Researcher: The target is a Claviceps NACHT-NTPase and P-loop NTPases N-terminal domain-containing protein: MKFSSIISALTPASPELDAITDVLRQVQGRVDNLCAVIKENGPAIAPLVEAFHLIASTITCGIETISALDKLSFTSSLLLGGPVSELKDQAQLLSDSLLEVKPQIDAQGDTGIVGKQAAAARQAAQSLIEIVVEKVSSKAQSQARQEAEGIVEILSHLEASFSSDQQDAKLGDTGKGETGPE

The starting design is a 69-residue minibinder: MSDKEELLLKLFKALNGRFRNEKREARREIREHLPPDKRYELLKRLNEAFEETFYSMMREVIKEVLRED

Co-folded model of the target and the binder:
Amino acid sequence: MKFSSIISALTPASPELDAITDVLRQVQGRVDNLCAVIKENGPAIAPLVEAFHLIASTITCGIETISALDKLSFTSSLLLGGPVSELKDQAQLLSDSLLEVKPQIDAQGDTGIVGKQAAAARQAAQSLIEIVVEKVSSKAQSQARQEAEGIVEILSHLEASFSSDQQDAKLGDTGKGETGPE
Amino acid sequence: MSDKEELLLKLFKALNGRFRNEKREARREIREHLPPDKRYELLKRLNEAFEETFYSMMREVIKEVLRED
Repeated sequence: MKFSSIISALTPASPELDAITDVLRQVQGRVDNLCAVIKENGPAIAPLVEAFHLIASTITCGIETISALDKLSFTSSLLLGGPVSELKDQAQLLSDSLLEVKPQIDAQGDTGIVGKQAAAARQAAQSLIEIVVEKVSSKAQSQARQEAEGIVEILSHLEASFSSDQQDAKLGDTGKGETGPE
Repeated sequence: MSDKEELLLKLFKALNGRFRNEKREARREIREHLPPDKRYELLKRLNEAFEETFYSMMREVIKEVLRED
């Protein structure tokens, strides 16, 4: 039995918190699935792209679910930080996993494909985070936004690592104004 | 209730800050001492354990701060 299962069993009922938590955990599961795909298949591009698409479609469905909810209470807004932080941690594990196989992805000529998938994931994550923060109690929104934007930051650095390494440097003498790679 | 909410937010921020520092240090130790192929599962378990521990504690803190006699 996982610690998260025990904590959930002890939580007083909050349908809005449960619904948002469920969406975030579904997204986390898709991100974990992509990590598993990398571990089992290495840099094979077709399963990578498929797993990225599952993340995006899960986020799209989740945004619709969350949009329909009432706002969270203050205490539920604080407790929402748990699922948000777990998703952030999973996103960091994905970034680590992709960057470790990046030389192999580059050798295959697939750098741009992965960069486009990371960009789509960042855009989807930004939309998800915006709707989640809108449901947070106004007194806790600044804290929630700060925590949730870490997910976008991780995905932005991943995107930059796969998007700008080769093409932009060849096209001109203008300096790049983009965030550096991580 | 507003005063209690303000206290809860302050306690949350203070405790979260300490937990994030300890979590970050533990993750750094894992990365320093294990090869990449052994890090993923341990980091995943560590992340889960820290978050579960922190939020179990926060539920007790919320309960105590909001308790009426």

How does it sit?

Modeller: Every structure and binding effect here is computed, not measured. Two binder helices lie across a largely helical surface. The first runs from the target's Phe74, Leu78 and Gln143 to its acidic Asp89 and Asp96. The second runs back from the target's Glu100 and Asp32, over Leu93 and Glu86, to Leu79 and Thr75.

Researcher: In the binder, Leu8 rests on target Phe74, Phe12 on Leu78 and Gln143, and Glu51 on Ser85 and Glu86, close to Asp89. Do Leu8→Ile, Phe12→Tyr and Glu51→Arg weaken the interaction?

Modeller: No, it is predicted to tighten, and all three carry forward. Ile8 keeps its contact, Tyr12 adds a hydrogen bond to target Glu147 as binder Asn16 loses one, and Arg51 forms a salt bridge with Asp89. Removing a negative charge from an acidic patch plausibly helps, though no mutation is isolated.

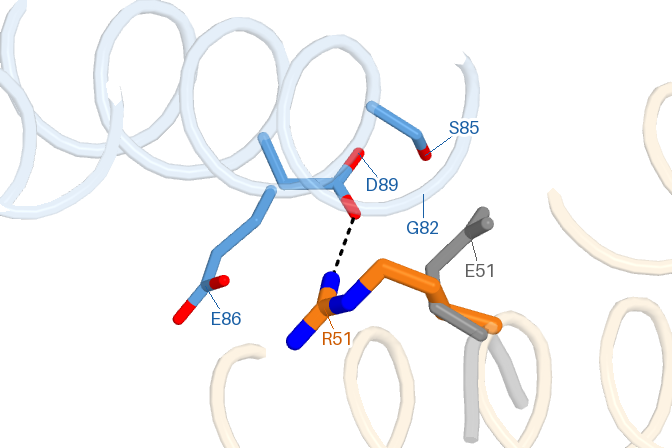
Glu51→Arg beside target Ser85, Glu86 and Asp89, with the old side chain gray, the new one orange and the target blue. Here and below, any dashes link polar atoms that lie close in one sampled model; some don't hold up in repeat predictions, and the text doesn't count them.

Researcher: Binder Arg39 now only grazes target Glu100. True or false: Arg39→Asn changes binding very little.

Modeller: True, in the prediction, so Arg39 stays. Asn39 finds no lasting partner, and there was probably little to lose.

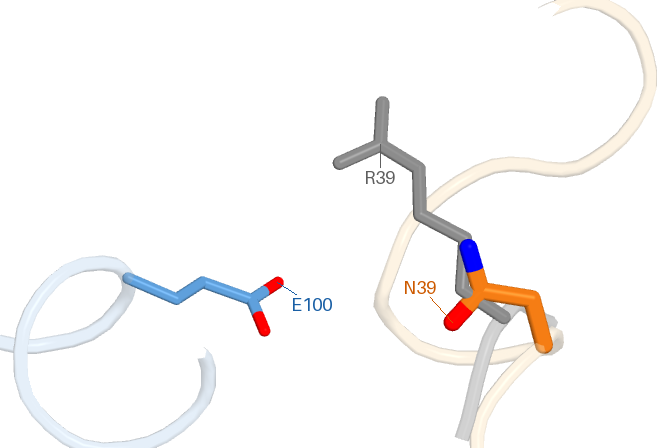
Arg39→Asn with target Glu100.

Researcher: Binder Arg20 just brushes target Gln146. Imagine the best design so far with only Arg20→Glu. How would its affinity compare?

Modeller: Predicted affinity is higher, and Glu20 is kept. It makes a salt bridge with target Lys88, so the likely gain comes from putting an opposite charge near that lysine.

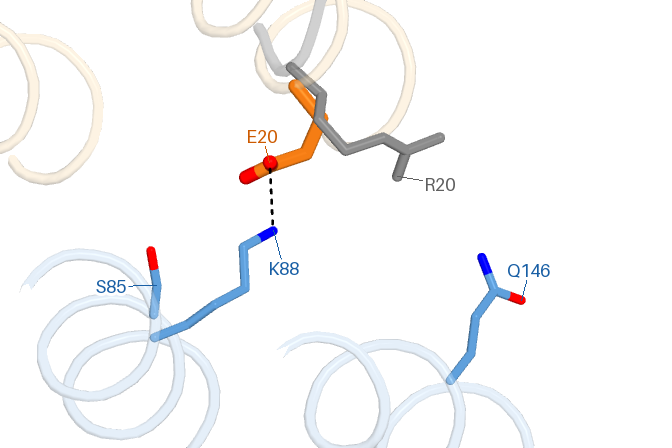
Arg20→Glu with target Ser85, Lys88 and Gln146.

Researcher: Binder Glu5 pairs with target Lys139, and Glu20 with Lys88. Binder Tyr40 hydrogen-bonds to Asp32 and Gln90 while lying against Cys35 and Leu93. What happens with Glu5→Gln, Glu20→Lys and Tyr40→Glu?

Modeller: Binding likely falls sharply, and the mutant is dropped. Both salt bridges disappear, and Glu40 loses the tyrosine's contacts, hardly reaching target Lys39. Each charge reversed or introduced also lands near a like charge, Lys20 by target Lys88 and Glu40 by Asp32, which may add to the cost.

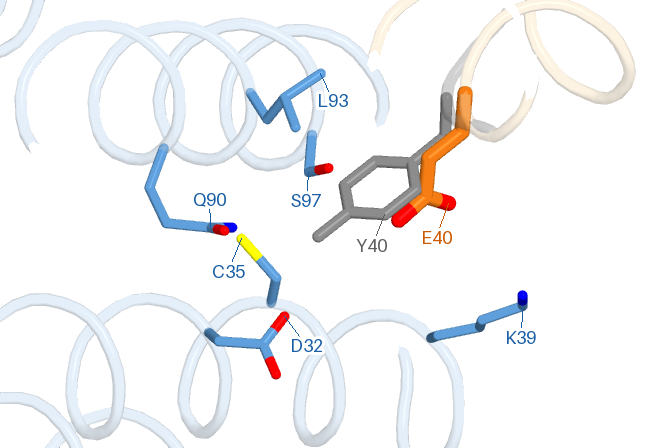
Tyr40→Glu among target Asp32, Cys35, Lys39, Gln90 and Leu93.

Researcher: Binder Glu48 and Phe54 have no stable target contacts, while Arg51 pairs with target Asp89. Following Glu48→Thr, Arg51→Asn and Phe54→Met, how does the mutant compare?

Modeller: It is predicted to bind better and becomes the best design so far. Thr48 hydrogen-bonds to target Glu86, and Asn51 to both Glu86 and Asp89, while Met54 makes no steady contact. Short neutral donors may suit these carboxylates, and another binder acid is gone, but the credit belongs to the set.

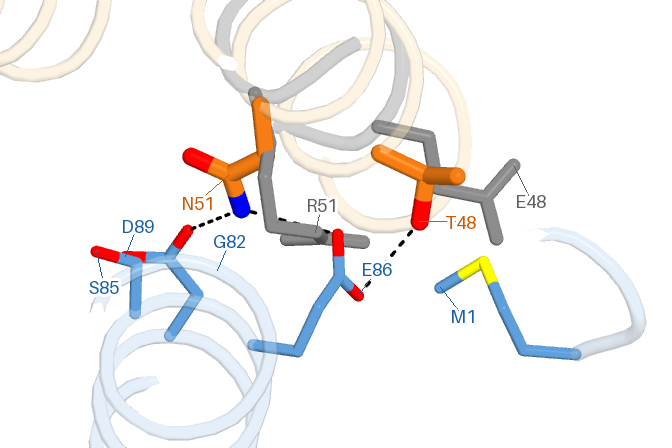
Arg51→Asn and Glu48→Thr with target Ser85, Glu86 and Asp89.

Researcher: Binder Tyr12 bonds to target Glu147, Glu20 to Lys88, and Tyr40 to Asp32 and Gln90. Are Tyr12→Gln, Glu20→Gln and Tyr40→Phe expected to increase affinity?

Modeller: No, a decrease is expected, so they are discarded. Gln12 hydrogen-bonds to target Gln143 and Glu147 but leaves Leu78. Gln20 offers Lys88 only a hydrogen bond, and Phe40 keeps the packing without the hydroxyl's bonds. Any of these losses could contribute.

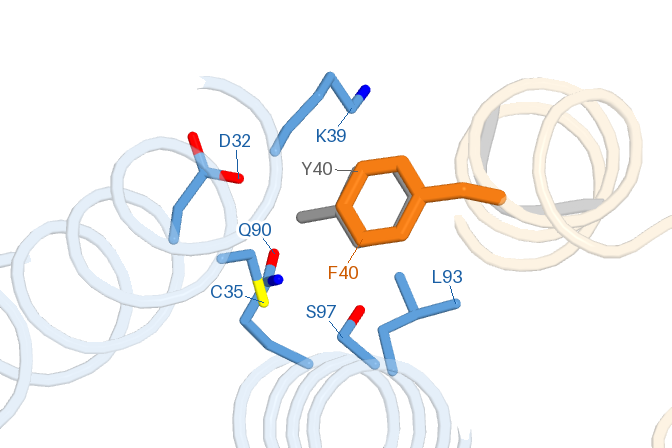
Tyr40→Phe among target Asp32, Cys35, Gln90 and Leu93.

Researcher: Binder Lys44 forms a salt bridge with target Asp32 and leans on Leu93. Does Lys44→Ile weaken the interaction?

Modeller: No, the modelled interaction is essentially unaffected, and Lys44 remains. Ile44 still meets Leu93, so either the salt bridge is worth little or nonpolar packing makes up for it.

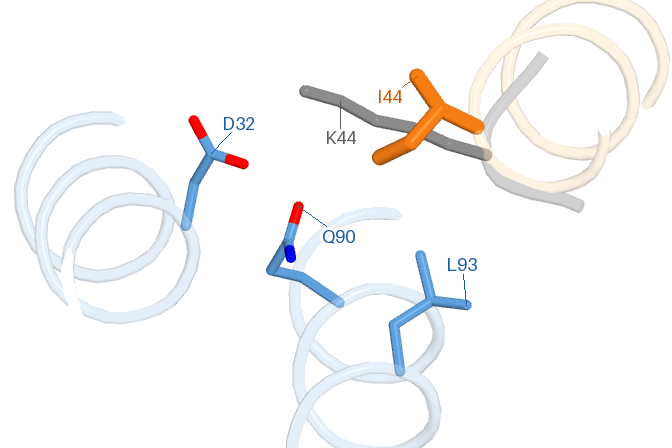
Lys44→Ile with target Asp32, Gln90 and Leu93.

Researcher: Binder Tyr55 covers target Leu79, Gly81 and Gly82, and hydrogen-bonds to the Gly81 backbone. True or false: Tyr55→Thr changes binding very little.

Modeller: True, as computed, and the mutation isn't adopted. Thr55 scarcely reaches Leu79 and Gly82. Binder Thr48 and Asn51 gain some packing, but the contacts don't really explain why losing the ring costs so little.

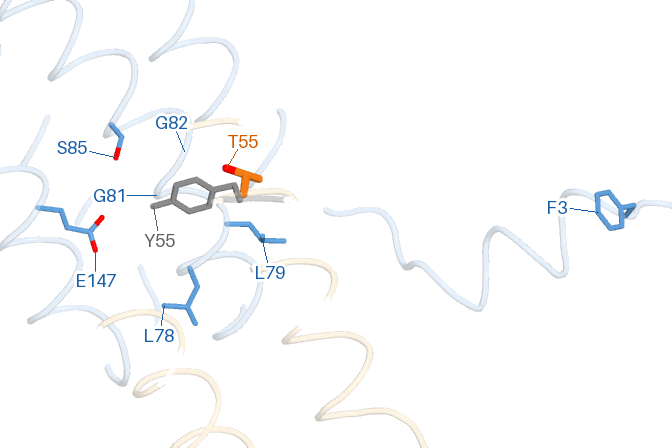
Tyr55→Thr with target Leu79, Gly81 and Gly82.

Researcher: Binder Lys23 pairs with target Asp89, Arg27 with Asp96, and Lys44 with Asp32. Imagine a version with Lys23→Arg, Arg27→Gln and Lys44→Leu. How would its affinity compare?

Modeller: Predicted affinity is lower, so it is set aside. Arg23 keeps its salt bridge and adds a hydrogen bond to target Ser85, but Gln27 loses Asp96 and Leu44 retains only Leu93. Since isoleucine is tolerated at 44, losing Arg27's charge is a reasonable suspect, though Arg23 may also matter.

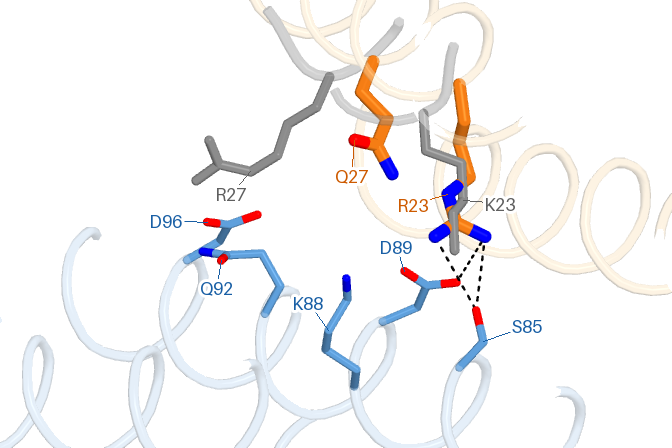
Lys23→Arg and Arg27→Gln with target Ser85, Lys88, Asp89 and Asp96.

Researcher: Binder Glu5 contacts target Phe74 and Lys139, Asn47 touches Asp89, and Ile62 sits on Thr75 and Leu79. What happens with Glu5→Gln, Asn47→Gln and Ile62→Met?

Modeller: Binding likely stays put, as does the best design so far. Gln47 and Met62 keep the same partners, while Gln5 holds Phe74 but gives up Lys139. That salt bridge looks dispensable, which points to positions 20 and 40 in the earlier mutant containing Gln5.

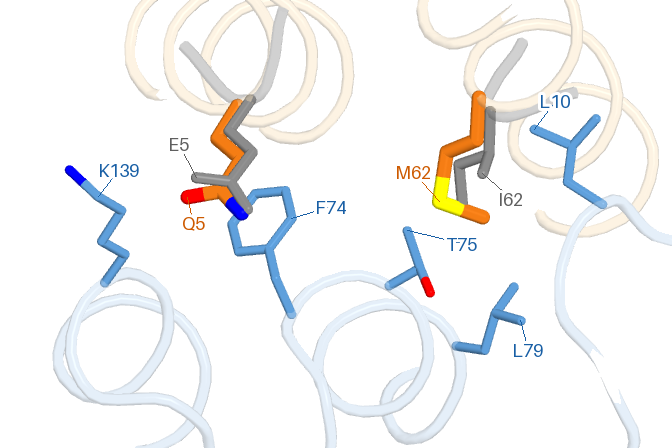
Ile62→Met and Glu5→Gln with target Phe74, Thr75, Leu79 and Lys139.

Researcher: Binder Glu5 lies by target Phe74 and Lys139, and Tyr55 and Ile62 both cover Leu79. Following Glu5→Ala, Tyr55→Glu and Ile62→Ala, how does the mutant compare?

Modeller: It is predicted to bind far worse and is rejected. Ala5 still touches Phe74, but Glu55 and Ala62 both lose hold of the target. Threonine at 55 is tolerated, so the trouble may be a charge facing a nonpolar patch, the loss of bulk at 62, or both.

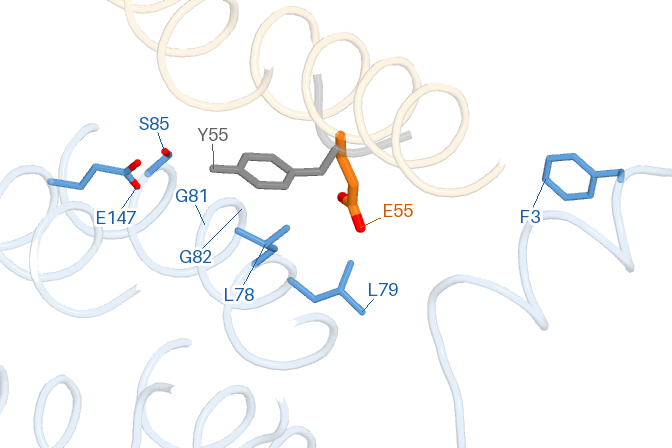
Tyr55→Glu with target Leu78, Leu79, Gly81 and Gly82.

Researcher: Binder Leu9 touches target Phe74, and Tyr55 and Arg59 lie on Leu79. Are Leu9→Phe, Tyr55→Thr and Arg59→Lys expected to increase affinity?

Modeller: No real change is expected, and none is kept. Phe9 spreads over target Phe74, Leu78, Ala140 and Gln143, but binder Ile8 leaves Phe74 and Tyr12 leaves Gln143, so the ring may just redistribute packing. Lys59 keeps Leu79, and Thr55 again makes little contact.

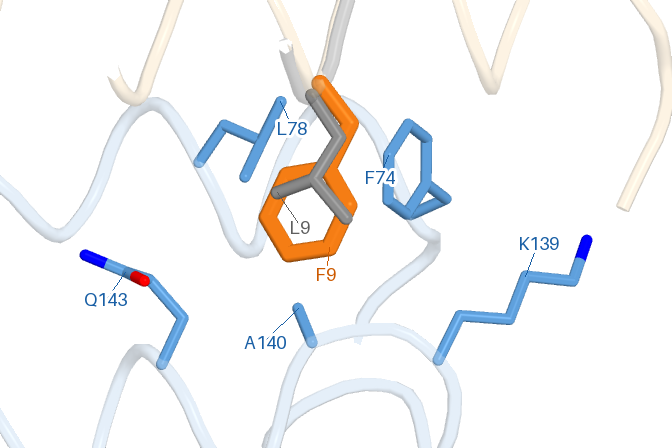
Leu9→Phe with target Phe74, Leu78, Ala140 and Gln143.

Researcher: Binder Asn51 hydrogen-bonds to target Glu86 and Asp89. Does Asn51→Tyr weaken the interaction?

Modeller: Yes, the prediction is weaker, so Asn51 stays. Tyr51 lies against Ser85, Glu86 and Asp89 but bonds only to Asp89, and some distant packing is lost. A rigid ring may fit here less easily than a small amide or a flexible arginine.

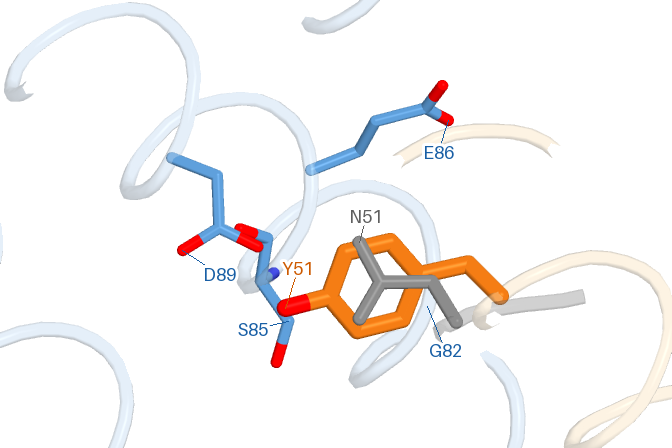
Asn51→Tyr with target Ser85, Glu86 and Asp89.

Researcher: Binder Tyr12 spans target Leu78, Gln143 and Glu147, Lys13 touches Gln143, and Pro36 touches Glu100. True or false: Tyr12→Leu, Lys13→Met and Pro36→Tyr change binding very little.

Modeller: False; predicted binding deteriorates, and the mutant is left behind. Met13 keeps Gln143 and Tyr36 adds a hydrogen bond to target Ser97, but Leu12 reaches only Leu78. Losing the polar half of Tyr12's role is one possible cause, and replacing a proline may also alter its helix.

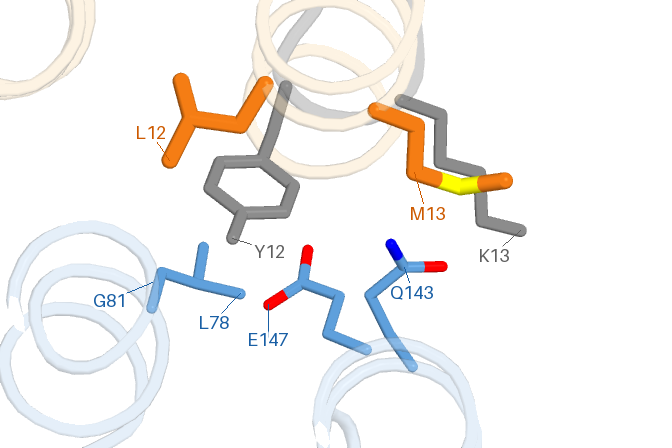
Tyr12→Leu and Lys13→Met with target Leu78, Gln143 and Glu147.

Researcher: Binder Tyr12 links target Leu78 and Glu147, Glu20 pairs with Lys88, and Lys23 with Asp89. Imagine Tyr12→Gln, Glu20→Asp and Lys23→Arg together. How would affinity compare?

Modeller: It is predicted to be much lower, so these are dropped too. The binder shifts on the target, Gln12 keeps only a hydrogen bond to Glu147, and Asp20 and Arg23 have no steady partners. Aspartate may be too short to reach Lys88, although the shift makes causes hard to separate.

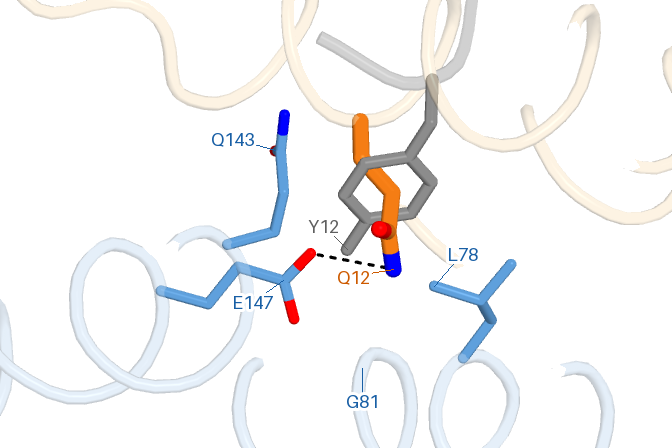
Tyr12→Gln with target Leu78, Gln143 and Glu147.

Researcher: Which design comes out best overall?

Modeller: The one carrying Leu8→Ile, Phe12→Tyr, Arg20→Glu, Glu48→Thr, Glu51→Asn and Phe54→Met. It is predicted to bind far better than the start, with a confidently modelled interface.

Its sequence is: MSDKEELILKLYKALNGRFENEKREARREIREHLPPDKRYELLKRLNTAFNETMYSMMREVIKEVLRED

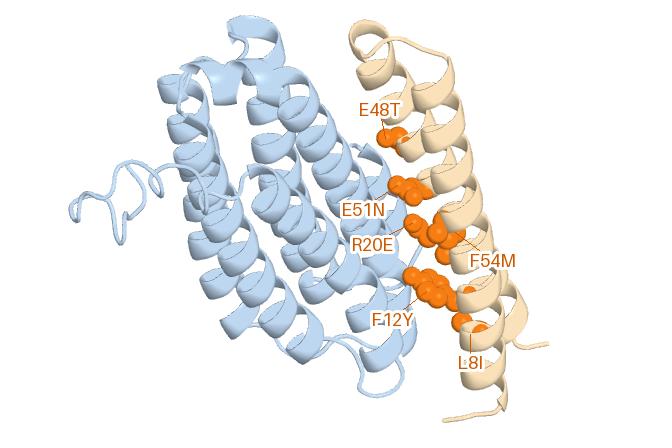
The final complex, with the target pale blue, the binder pale orange and side chains that differ from the start as orange spheres.

Researcher: What does this target want from a binder?

Modeller: The predictions favor glutamate at binder position 20, facing target Lys88, and small neutral hydrogen-bond donors at 48 and 51, facing Glu86 and Asp89. They also favor tyrosines at 12 and 40, which pack on target Leu78 and Leu93 while bonding to nearby acids, positive charge at 23 and 27 for Asp89 and Asp96, and a sizeable nonpolar residue at 62 over Leu79. Only the preferences at 20 and 51 have support from single mutations; the rest are inferred from combinations.

Binder positions 5, 39, 44 and 55 tolerate the loss of some contacts. The predictions argue against a positive charge at 20 and tyrosine at 51 and, less certainly, against acids at 40 or 55 and shortening the side chains at 12, 20 or 62.